# Reshaping an antibody against a sigma factor's helical surface

A phenylalanine lies among the helices of the target site, flanked by other aromatic rings and close to a run of acidic side chains. The target is an ECF-subfamily RNA polymerase sigma-70 factor from Cyclobacteriaceae, and the binder is an antibody Fv. Every structure and binding effect described here is a computational prediction, not a measurement.

Target sequence: MGNRNQSPNQSTVFDQKTYRKFFEVHFNSVYKRIFFLLNNQEEAEELTQDIFIRIWNRREELSQVENWNAYLLKAATFKAIDYRRKKNDNFVYNDQLDFADEDQDEINQSTEEDRLHLLKKQIDSLPDRCQTIFKLNRYEQMSYADIAKTLDISPKTVENQIGKALKILRKNLLPQLFFGLLQIFH

Starting binder: VH: QVQLLESGGGLVQPGGSLRLSCAASGFSVGRYVMSWVRQAPGKGLEWVSGIYAVMGYTYYADSVKGRFTISRDNSKNTLYLQMNSLRAEDTAVYYCARLEFFPGGTSGLAYWGQGTLVTVSS VL: QSVLTQPPSASGTPGQRVTISCSGSSSNIGSYGVSWYQQLPGTAPKLLIYKNDERPSGVPDRFSGSKSGTSASLAISGLQSEDEADYYCSASYGSPFRGVFGGGTKLTVL

Co-folded model of the target and the binder:
């Protein structure tokens, strides 16, 4: 909460007019968070609508929310995590990942766009929890403390999940791409 | 595989009414932002109206507010534009379009129909 | 009376680079970015550029976009005769669900 043009009655239950304005003000930030985590346009649109529909249906229970920006970004993050978990029936953590199936010659001879696509694909293959934390830290440049607060976990847990993500990416990427990743995101 | 097909255009007298339809396939109209955009002969594009997704909030350009009504029938997967109190300046090709949201929170009309002509003349 | 201002026309010869400008304000391009549409004669508009500078699948890389503050530009390199069309910039205005178009630019390939 920090928008000077947004001075809603913080203990007032939404009516249709105030809810419509609330929806218009907050749609983009919720959509961006979910899209960032899922990298799928249709899923992000659907889940964003589900969040706002749920807020309307629970509007009497939510009259005490003081910081809607924080509430919505937390809701978006958890909605995306929960959706990905339900979508992925198979948890695959694989120390033996088939890195060799991506021939080094093909990777080295690929365009820069193809190399970036491969990097993004490997990041999207990380286990759900460490993938989410890695993306928040490296793409959104959130500190470990801010991530911990957002997800209601300890900063040490965040550090461990970042370490886990880097360990997996180190095994799955060519050394040159991995060290480039470290340079770009540090 | 996303397709939009407008129909219902024609010749109508000033003050008259007309209802345009946009049949959609490959997606559910109730889950996306749908828009009407028009183009008068020899002129540029003008956004006319939009209806938002599941919640059904409607939006209108000032030039048509109070005279045009956007609606949809999700069971028929069809978008409508009811046009009342038509004027000569409403003469245009009317396009149905689907709004897409992109990374970074930007949007654009990625899918368009071929349009239907409305002529308002005495 | 367009909220987004474009030159009414532009021209170039095959192989040249042409730019088309779009001037808006903080309430549209500044807040929501810009998209561009190509309309070939007798056809519906086609999304050409989104998110200021991104191309949908199927749009050649000789089309490019940029944004600086409240202004935007479409560039066409390696101009071809089939690029002769009307070009429109567009942005959201007042909310993410309301749109506005520029007046359009008729591009002629000499």
């Amino acid at each position: 909460m920090g928008n000077r043009n947004q001075s809603p009655n913080q203990s007032t239950v939404f009516d249709q007019k105030t809810y419509r304005k609330f929806f218009e003000v907050h749609f983009n930030s919720v959509y961006k968070r979910i899209f960032f985590l899922l990298n799928n346009q249709e899923e992000a649109e659907e889940l964003t609508q589900d969040i706002f529909i749920r807020i309307w249906n629970r509007r009497e229970e939510l009259s005490q929310v003081e910081n809607w920006n924080a509430y919505l970004l937390k809701a978006a993050t958890f909605k995306a995590i929960d959706y990905r978990r339900k979508k992925n029936d198979n948890f695959v953590y694989n120390d033996q990942l088939d890195f060799a199936d991506e021939d080094q010659d093909e990777i080295n001879q690929s365009t820069e766009e193809d190399r970036l696509h491969l990097l993004k694909k490997q990041i999207d293959s990380l286990p759900d929890r460490c993938q989410t934390i890695f993306k928040l830290n490296r793409y959104e440049q959130m500190s470990y403390a801010d991530i911990a607060k957002t997800l209601d976990i300890s900063p040490k847990t965040v550090e461990n999940q970042i370490g886990k993500a880097l360990k997996i990416l180190r095994k799955n990427l060519l050394p040159q791409l991995f060290f480039g990743l470290l340079q770009i995101f540090h | 595989q996303v397709q939009l097909l407008e129909s219902g255009g024609g010749l109508v007298q000033p003050g008259g009414s007309l209802r345009l339809s946009c049949a959609a396939s490959g997606f559910s109209v109730g889950r996306y932002v749908m828009s009407w955009v028009r183009q008068a002969p020899g002129k540029g594009l003008e956004w006319v109206s939009g209806i938002y997704a599941v919640m059904g909030y409607t939006y209108y350009a000032d030039s048509v507010k109070g005279r045009f009504t956007i609606s949809r029938d999700n069971s028929k997967n069809t978008l409508y534009l009811q046009m009342n109190s038509l004027r000569a300046e409403d003469t245009a090709v009317y396009y149905c379009a689907r709004l897409e949201f992109f990374p970074g929170g930007t949007s654009g009309l990625a899918y368009w129909g071929q349009g239907t002509l409305v002529t308002v003349s005495s | 009376q367009s909220v987004l201002t474009q030159p009414p026309s532009a021209s170039g010869t095959p192989g040249q680079r042409v730019t088309i400008s779009c001037s808006g304000s903080s309430s549209n391009i500044g807040s929501y970015g810009v998209s561009w549409y190509q309309q070939l004669p007798g056809t519906a508009p086609k999304l050409l550029i989104y998110k200021n500078d991104e191309r949908p699948s199927g749009v050649p890389d000789r089309f490019s976009g940029s944004k600086s503050g409240t202004s935007a530009s479409l560039a066409i390199s390696g101009l071809q005769s089939e690029d002769e069309a009307d070009y429109y910039c567009s942005a959201s205005y007042g909310s993410p669900f309301r749109g506005v178009f520029g007046g359009g630019t008729k591009l002629t390939v000499l």

HC and LC mark the binder's heavy and light chains, each numbered sequentially; all other residues belong to the target. Each variant is compared with the working design, the best so far.

## Threonine in place of HC Phe101, alanine in place of LC Phe97

Is predicted binding lost with these substitutions?

Result: Yes, it declines, and no reliable pose emerges. HC Phe101 lies against target Phe27 and Tyr31, and LC Phe97 against Phe23, Glu24 and Phe27. Smaller side chains probably cover this aromatic patch poorly, though their effects cannot be separated.

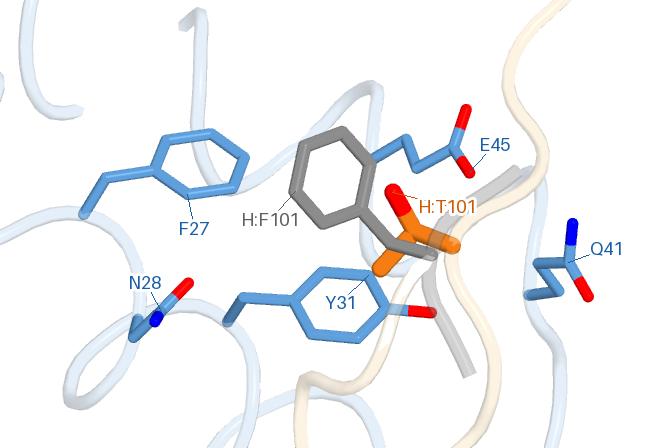
Threonine in place of HC Phe101 near target Phe27, Tyr31 and Glu45, overlaid on the earlier pose (old side chain gray, new orange, target blue). The close-ups each come from a single predicted structure, whose polar contacts are dashed; the text goes by what most predictions agree on, which may be fewer bonds.

## Arginine in place of HC Tyr52, leucine in place of HC Glu100, valine in place of LC Tyr32

Does this trio help or harm modelled binding?

Result: It harms, leaving the pose uncertain. HC Tyr52 covers target Phe23, Phe27 and Gln49, HC Glu100 hydrogen-bonds to Gln41, and LC Tyr32 only grazes Asn28. Arginine may bring an unwelcome charge to the rings, and leucine's side chain cannot hydrogen-bond.

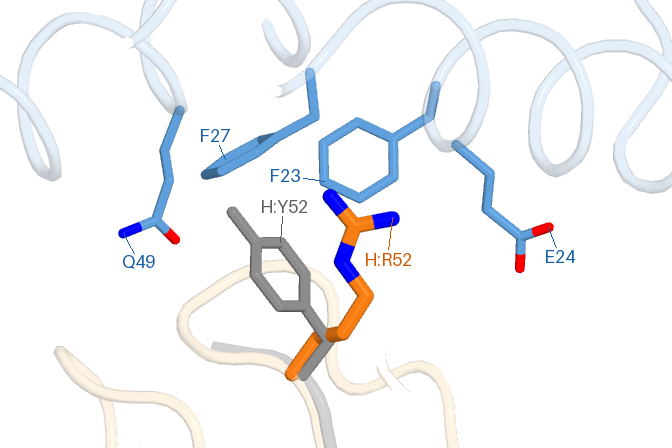
Arginine in place of HC Tyr52, overlaid beside target Phe23, Phe27 and Gln49.

## Arginine in place of HC Tyr32, phenylalanine in place of HC Tyr57, threonine in place of LC Ser95

Do these changes favour complex formation in the prediction?

Result: They favour it, and all three enter the working design. HC Tyr32 rested against target Glu45, whereas arginine forms salt bridges with Glu42 and Glu46. HC Arg31 gains a bridge to Asp50, and HC Arg98 one to Glu42. HC Phe57 still contacts Tyr19, Arg20 and Phe23, and LC Thr95 still meets Glu24. Charge pairing is a plausible explanation, though no substitution is isolated.

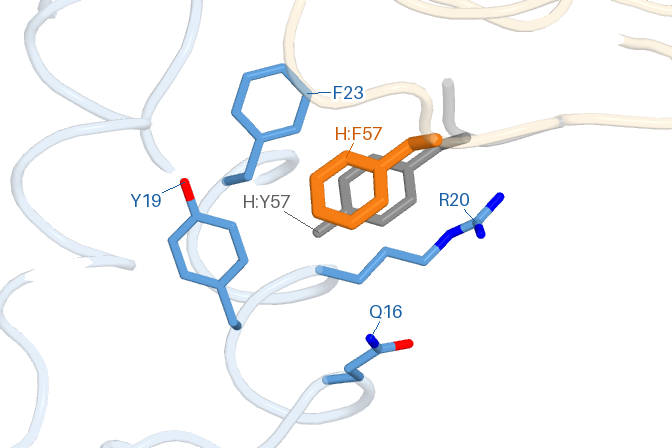
Phenylalanine in place of HC Tyr57, with target Tyr19, Arg20 and Phe23.

## Alanine in place of HC Phe57

True or false: this variant is predicted to bind less tightly.

Result: True, by a wide margin, with no dependable pose. A methyl group presumably cannot span target Tyr19, Arg20 and Phe23 as the ring does in this CDR-H2 position.

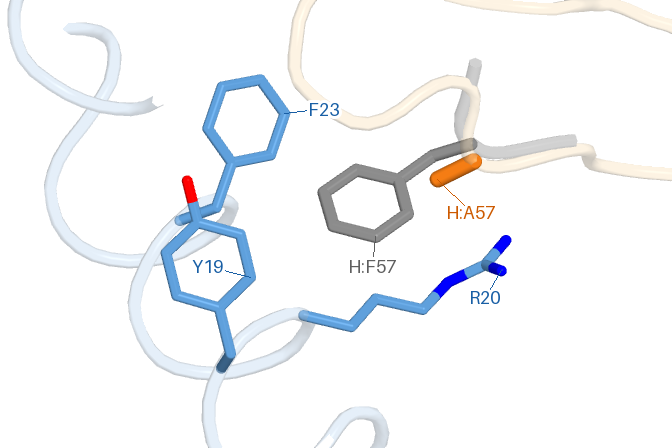
Alanine in place of HC Phe57, overlaid beside target Tyr19, Arg20 and Phe23.

## Leucine in place of HC Phe57, glutamate in place of HC Tyr59, valine in place of HC Phe101

Does computed binding suffer here?

Result: Yes, it falls, and the binder's placement is unclear. Three rings go together, including HC Tyr59, which contacts target Arg20 and hydrogen-bonds to Glu24. Lost aromatic packing is a likely cause.

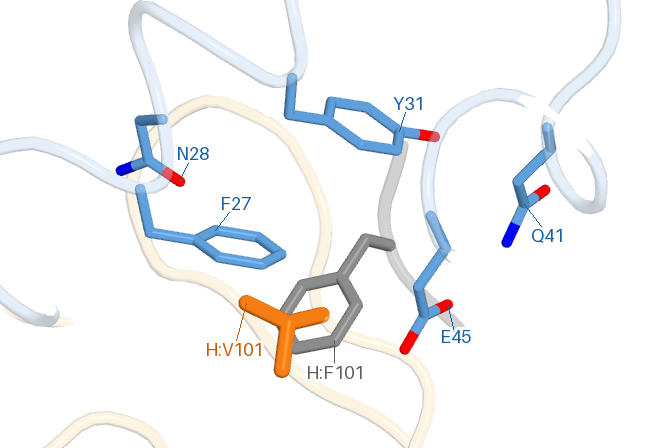
Valine in place of HC Phe101, with target Phe27, Tyr31 and Glu45.

## Leucine in place of HC Arg31, valine in place of HC Phe102

Is this pair expected to help or harm binding?

Result: To harm it. HC Arg31 forms salt bridges with target Glu46 and Asp50, while leucine merely brushes Glu45 and Gln49. HC Phe102 rests on Gln41, while valine hardly reaches Tyr31. The bridge from HC Arg98 to Glu42 also disappears, suggesting a poorer match to the acidic patch.

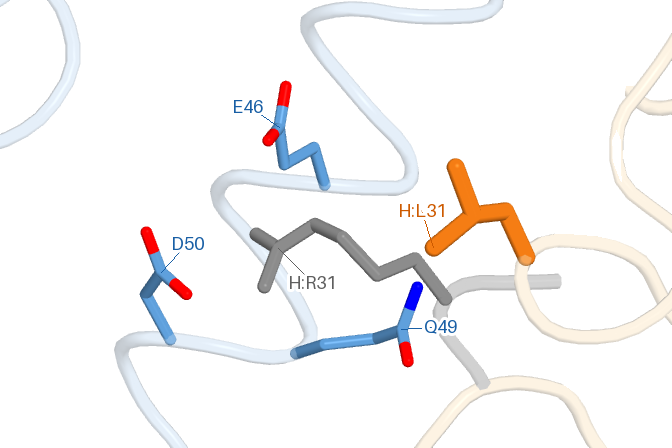
Leucine in place of HC Arg31, with target Glu46, Gln49 and Asp50.

## Glutamine in place of HC Arg32, leucine in place of HC Phe57

Is the modelled complex favoured or disfavoured?

Result: Strongly disfavoured, with no trustworthy pose. Neutral glutamine cannot reproduce the salt bridges to target Glu42 and Glu46, and leucine offers Tyr19 and Phe23 no flat ring. Either could be responsible.

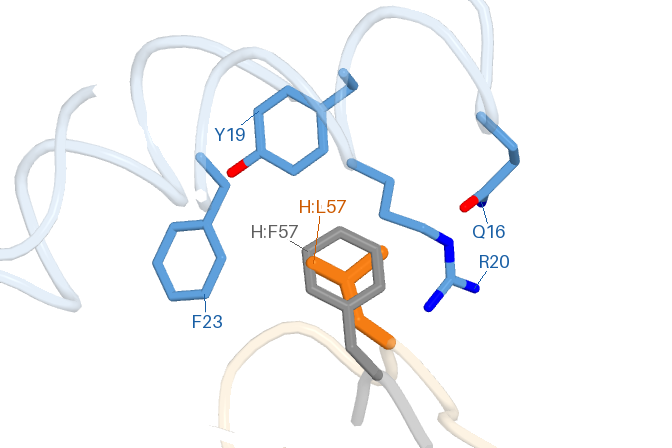
Leucine in place of HC Phe57, with target Tyr19, Arg20 and Phe23.

## Valine in place of HC Thr58

True or false: predicted binding is weaker with valine.

Result: False; it is roughly equal, and threonine stays. Both residues hydrogen-bond to target Arg20 through their backbone, which probably makes the hydroxyl dispensable.

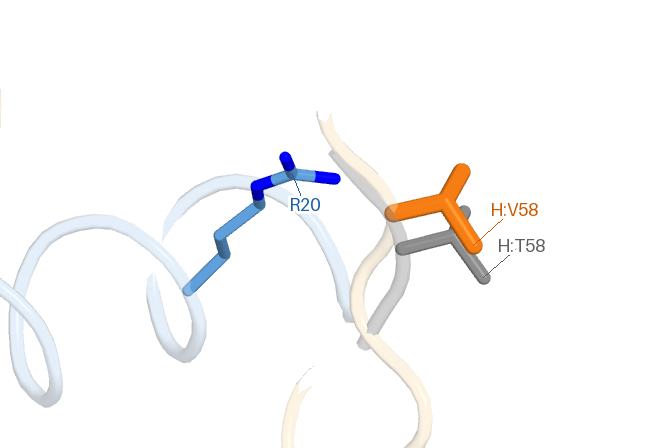
Valine in place of HC Thr58, with target Arg20.

## Methionine in place of HC Phe57, histidine in place of HC Arg98

Is any predicted binding given up?

Result: Yes, binding declines. Methionine keeps the contacts with target Tyr19, Arg20 and Phe23, but shorter, mostly neutral histidine loses the salt bridge to Glu42. HC Phe101 also loses its backbone hydrogen bond to Glu45. The missing charge may matter, as may the missing ring.

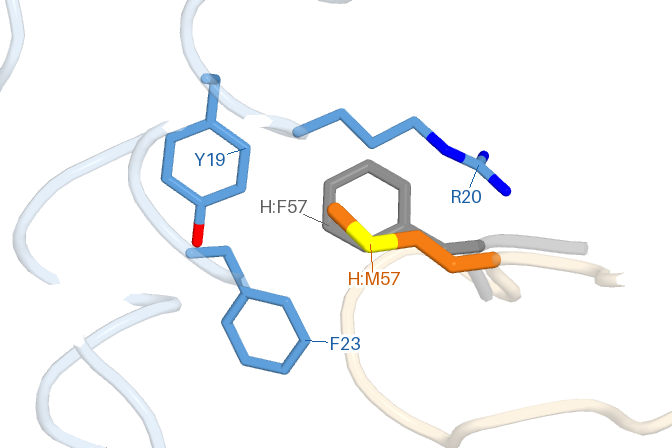
Methionine in place of HC Phe57, with target Tyr19, Arg20 and Phe23.

## Leucine in place of HC Met55, glutamine in place of HC Glu100

Put plainly, do these help or harm computed binding?

Result: They help, and both are carried forward. HC Gln100 keeps the hydrogen bond to target Gln41 without placing a negative charge near Glu45. HC Leu55 stays on Phe23 but gives up Tyr19. Relief of repulsion is a reasonable reading, though leucine may contribute.

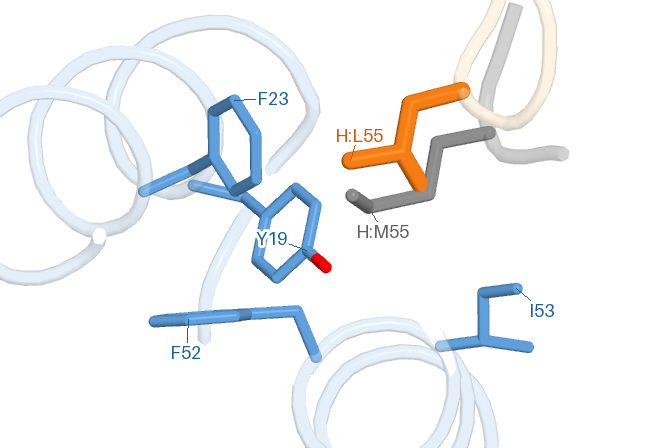
Leucine in place of HC Met55, with target Tyr19, Phe23, Phe52 and Ile53.

## Glycine in place of HC Val54

Does the prediction favour or disfavour this complex?

Result: It favours it, and glycine joins the working design. Valine's packing against target Gln49 and Ile53 gives way to a backbone hydrogen bond to Gln49, while HC Leu55 reaches Phe52. Removing the side chain may let CDR-H2 settle more comfortably.

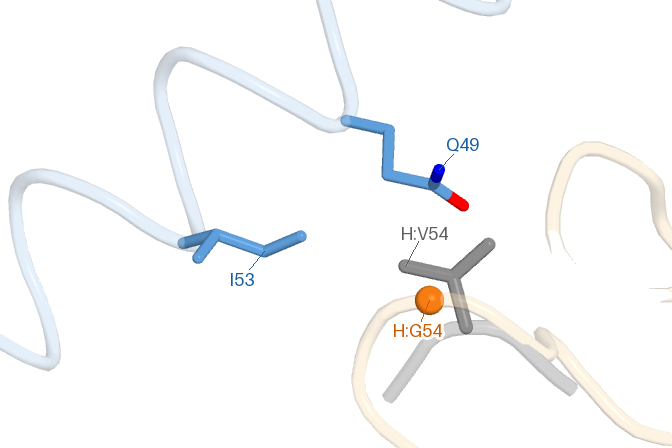
Glycine in place of HC Val54, with target Gln49 and Ile53.

## Asparagine in place of HC Phe57, glutamate in place of HC Gln100

True or false: this variant is expected to bind less tightly.

Result: True, much less tightly, and its pose is unresolved. Small, polar asparagine probably suits target Tyr19 and Phe23 poorly, while glutamate restores a charge that earlier sat near Glu45.

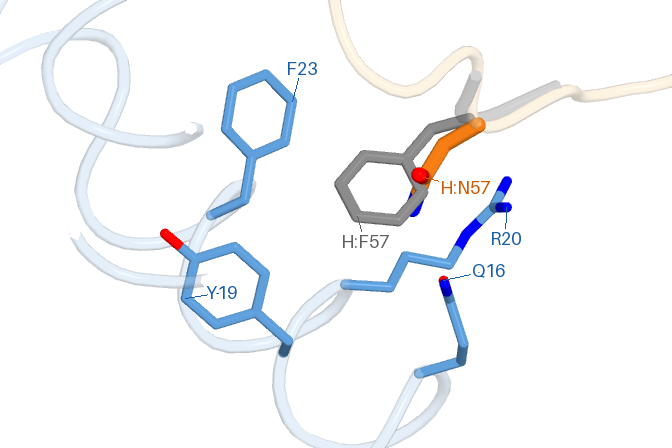
Asparagine in place of HC Phe57, overlaid beside target Tyr19, Arg20 and Phe23.

## Glutamate in place of HC Tyr59

Is modelled binding lost with this substitution?

Result: Yes, it drops sharply. Glutamate gains a salt bridge to target Arg20 but loses tyrosine's packing and hydrogen bond with Glu24. HC Tyr52 also leaves Phe27, and HC Leu55 leaves Phe23. One new charge pair apparently cannot repay the disturbed packing.

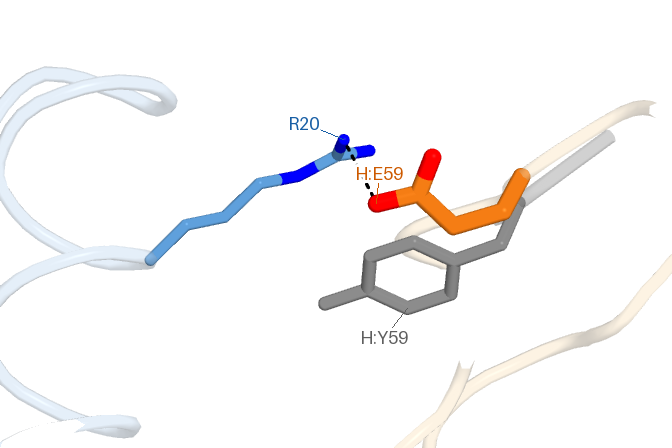
Glutamate in place of HC Tyr59 beside target Arg20, with the old binder overlaid on the new pose.

## Aspartate in place of HC Phe57, leucine in place of HC Phe101

Does this pair help or harm predicted binding?

Result: It harms greatly, and no convincing pose is found. Aspartate puts a charge by target Tyr19 and Phe23, and leucine removes the ring facing Phe27 and Tyr31. Both plausibly weaken aromatic packing.

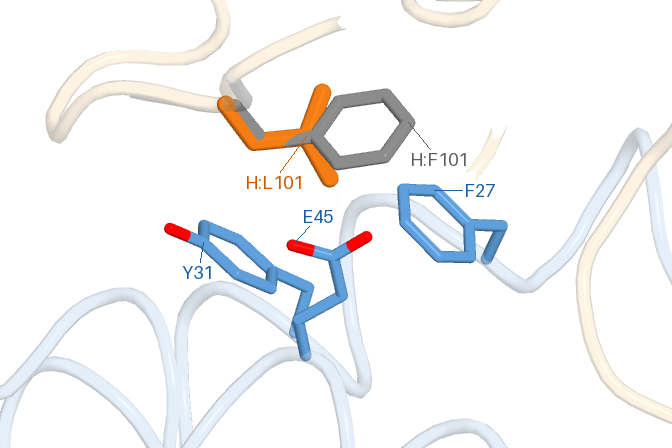
Leucine in place of HC Phe101, overlaid beside target Phe27, Tyr31 and Glu45.

## Serine in place of HC Gly30, aspartate in place of HC Gly104

Is computed complex formation favoured or disfavoured?

Result: Favoured, and both are kept. HC Ser30 makes a backbone hydrogen bond to target Gln49, which glycine only skimmed. HC Asp104 lightly touches Asn28 and Lys32, where glycine had no steady contact. However, HC Gly54 loses its bond to Gln49 and HC Arg31 its bridge to Glu46, so the contacts do not clearly explain the gain.

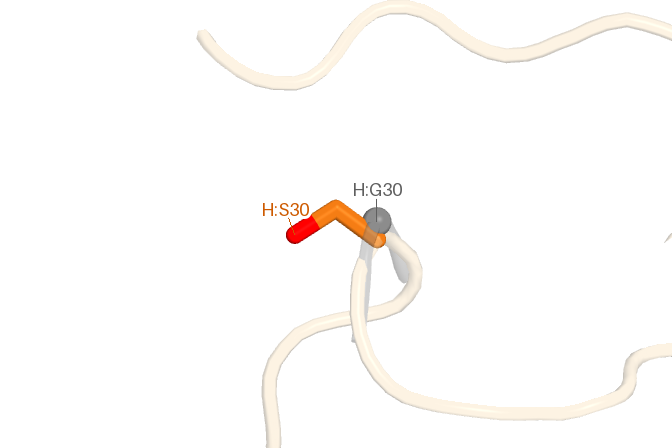
Serine in place of HC Gly30, with no target residue near enough to draw.

## Threonine in place of HC Arg31, aspartate in place of HC Thr58, tryptophan in place of LC Phe97

True or false: predicted binding is looser in this variant.

Result: True, far looser. HC Thr31 touches target Glu46 but lacks arginine's hydrogen bonds and its bridge to Asp50, and HC Arg32 loses Glu46. HC Asp58 adds a salt bridge to Arg20, and LC Trp97 keeps phenylalanine's partners. A weakened hold on the acidic patch is the likeliest inference.

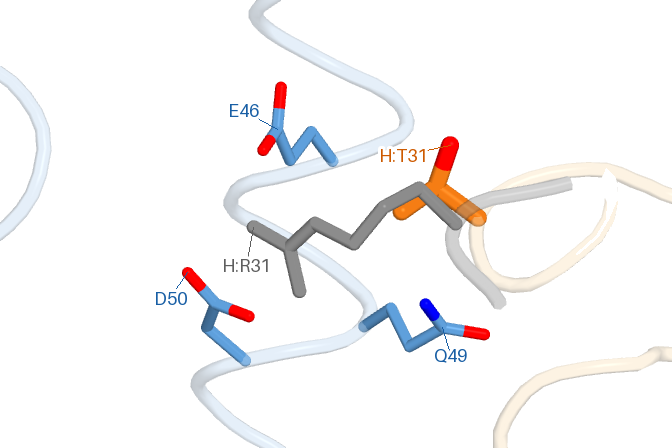
Threonine in place of HC Arg31, with target Glu46, Gln49 and Asp50.

## What this target wants from a binder

The best design carries HC Ser30, Arg32, Gly54, Leu55, Phe57, Gln100 and Asp104, plus LC Thr95. It is predicted to bind far better than the starting design, with a confidently modelled interface.

Final binder: VH: QVQLLESGGGLVQPGGSLRLSCAASGFSVSRRVMSWVRQAPGKGLEWVSGIYAGLGFTYYADSVKGRFTISRDNSKNTLYLQMNSLRAEDTAVYYCARLQFFPDGTSGLAYWGQGTLVTVSS VL: QSVLTQPPSASGTPGQRVTISCSGSSSNIGSYGVSWYQQLPGTAPKLLIYKNDERPSGVPDRFSGSKSGTSASLAISGLQSEDEADYYCSASYGTPFRGVFGGGTKLTVL

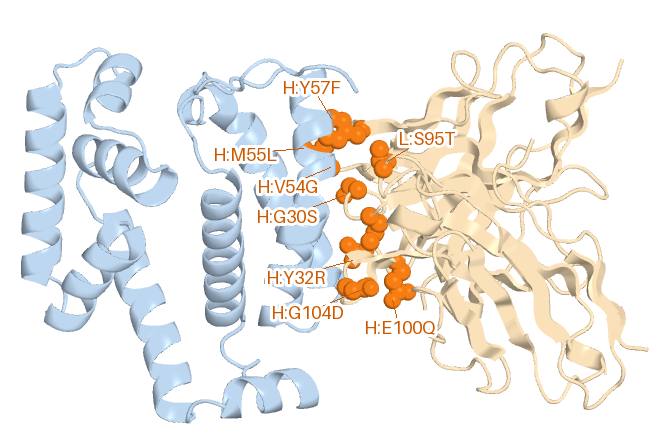
The final complex, target pale blue and binder pale orange, with changed side chains as orange spheres.

The predictions favour aromatic side chains over target Tyr19, Arg20, Phe23, Glu24, Phe27 and Tyr31. The evidence is most direct for HC Phe57 and Tyr59, while HC Tyr52, HC Phe101 and LC Phe97 were changed only in combinations. Alongside them, glycine is preferred to valine at HC position 54, next to hydrophobic HC Leu55.

Against target Glu42, Glu45, Glu46 and Asp50, the predictions favour arginines at HC positions 31, 32 and 98, with neutral HC Gln100 bonding to Gln41. They argue against shrinking the rings, removing those positive charges, placing an acid near Glu45, or trading HC Tyr59 for a salt bridge to Arg20.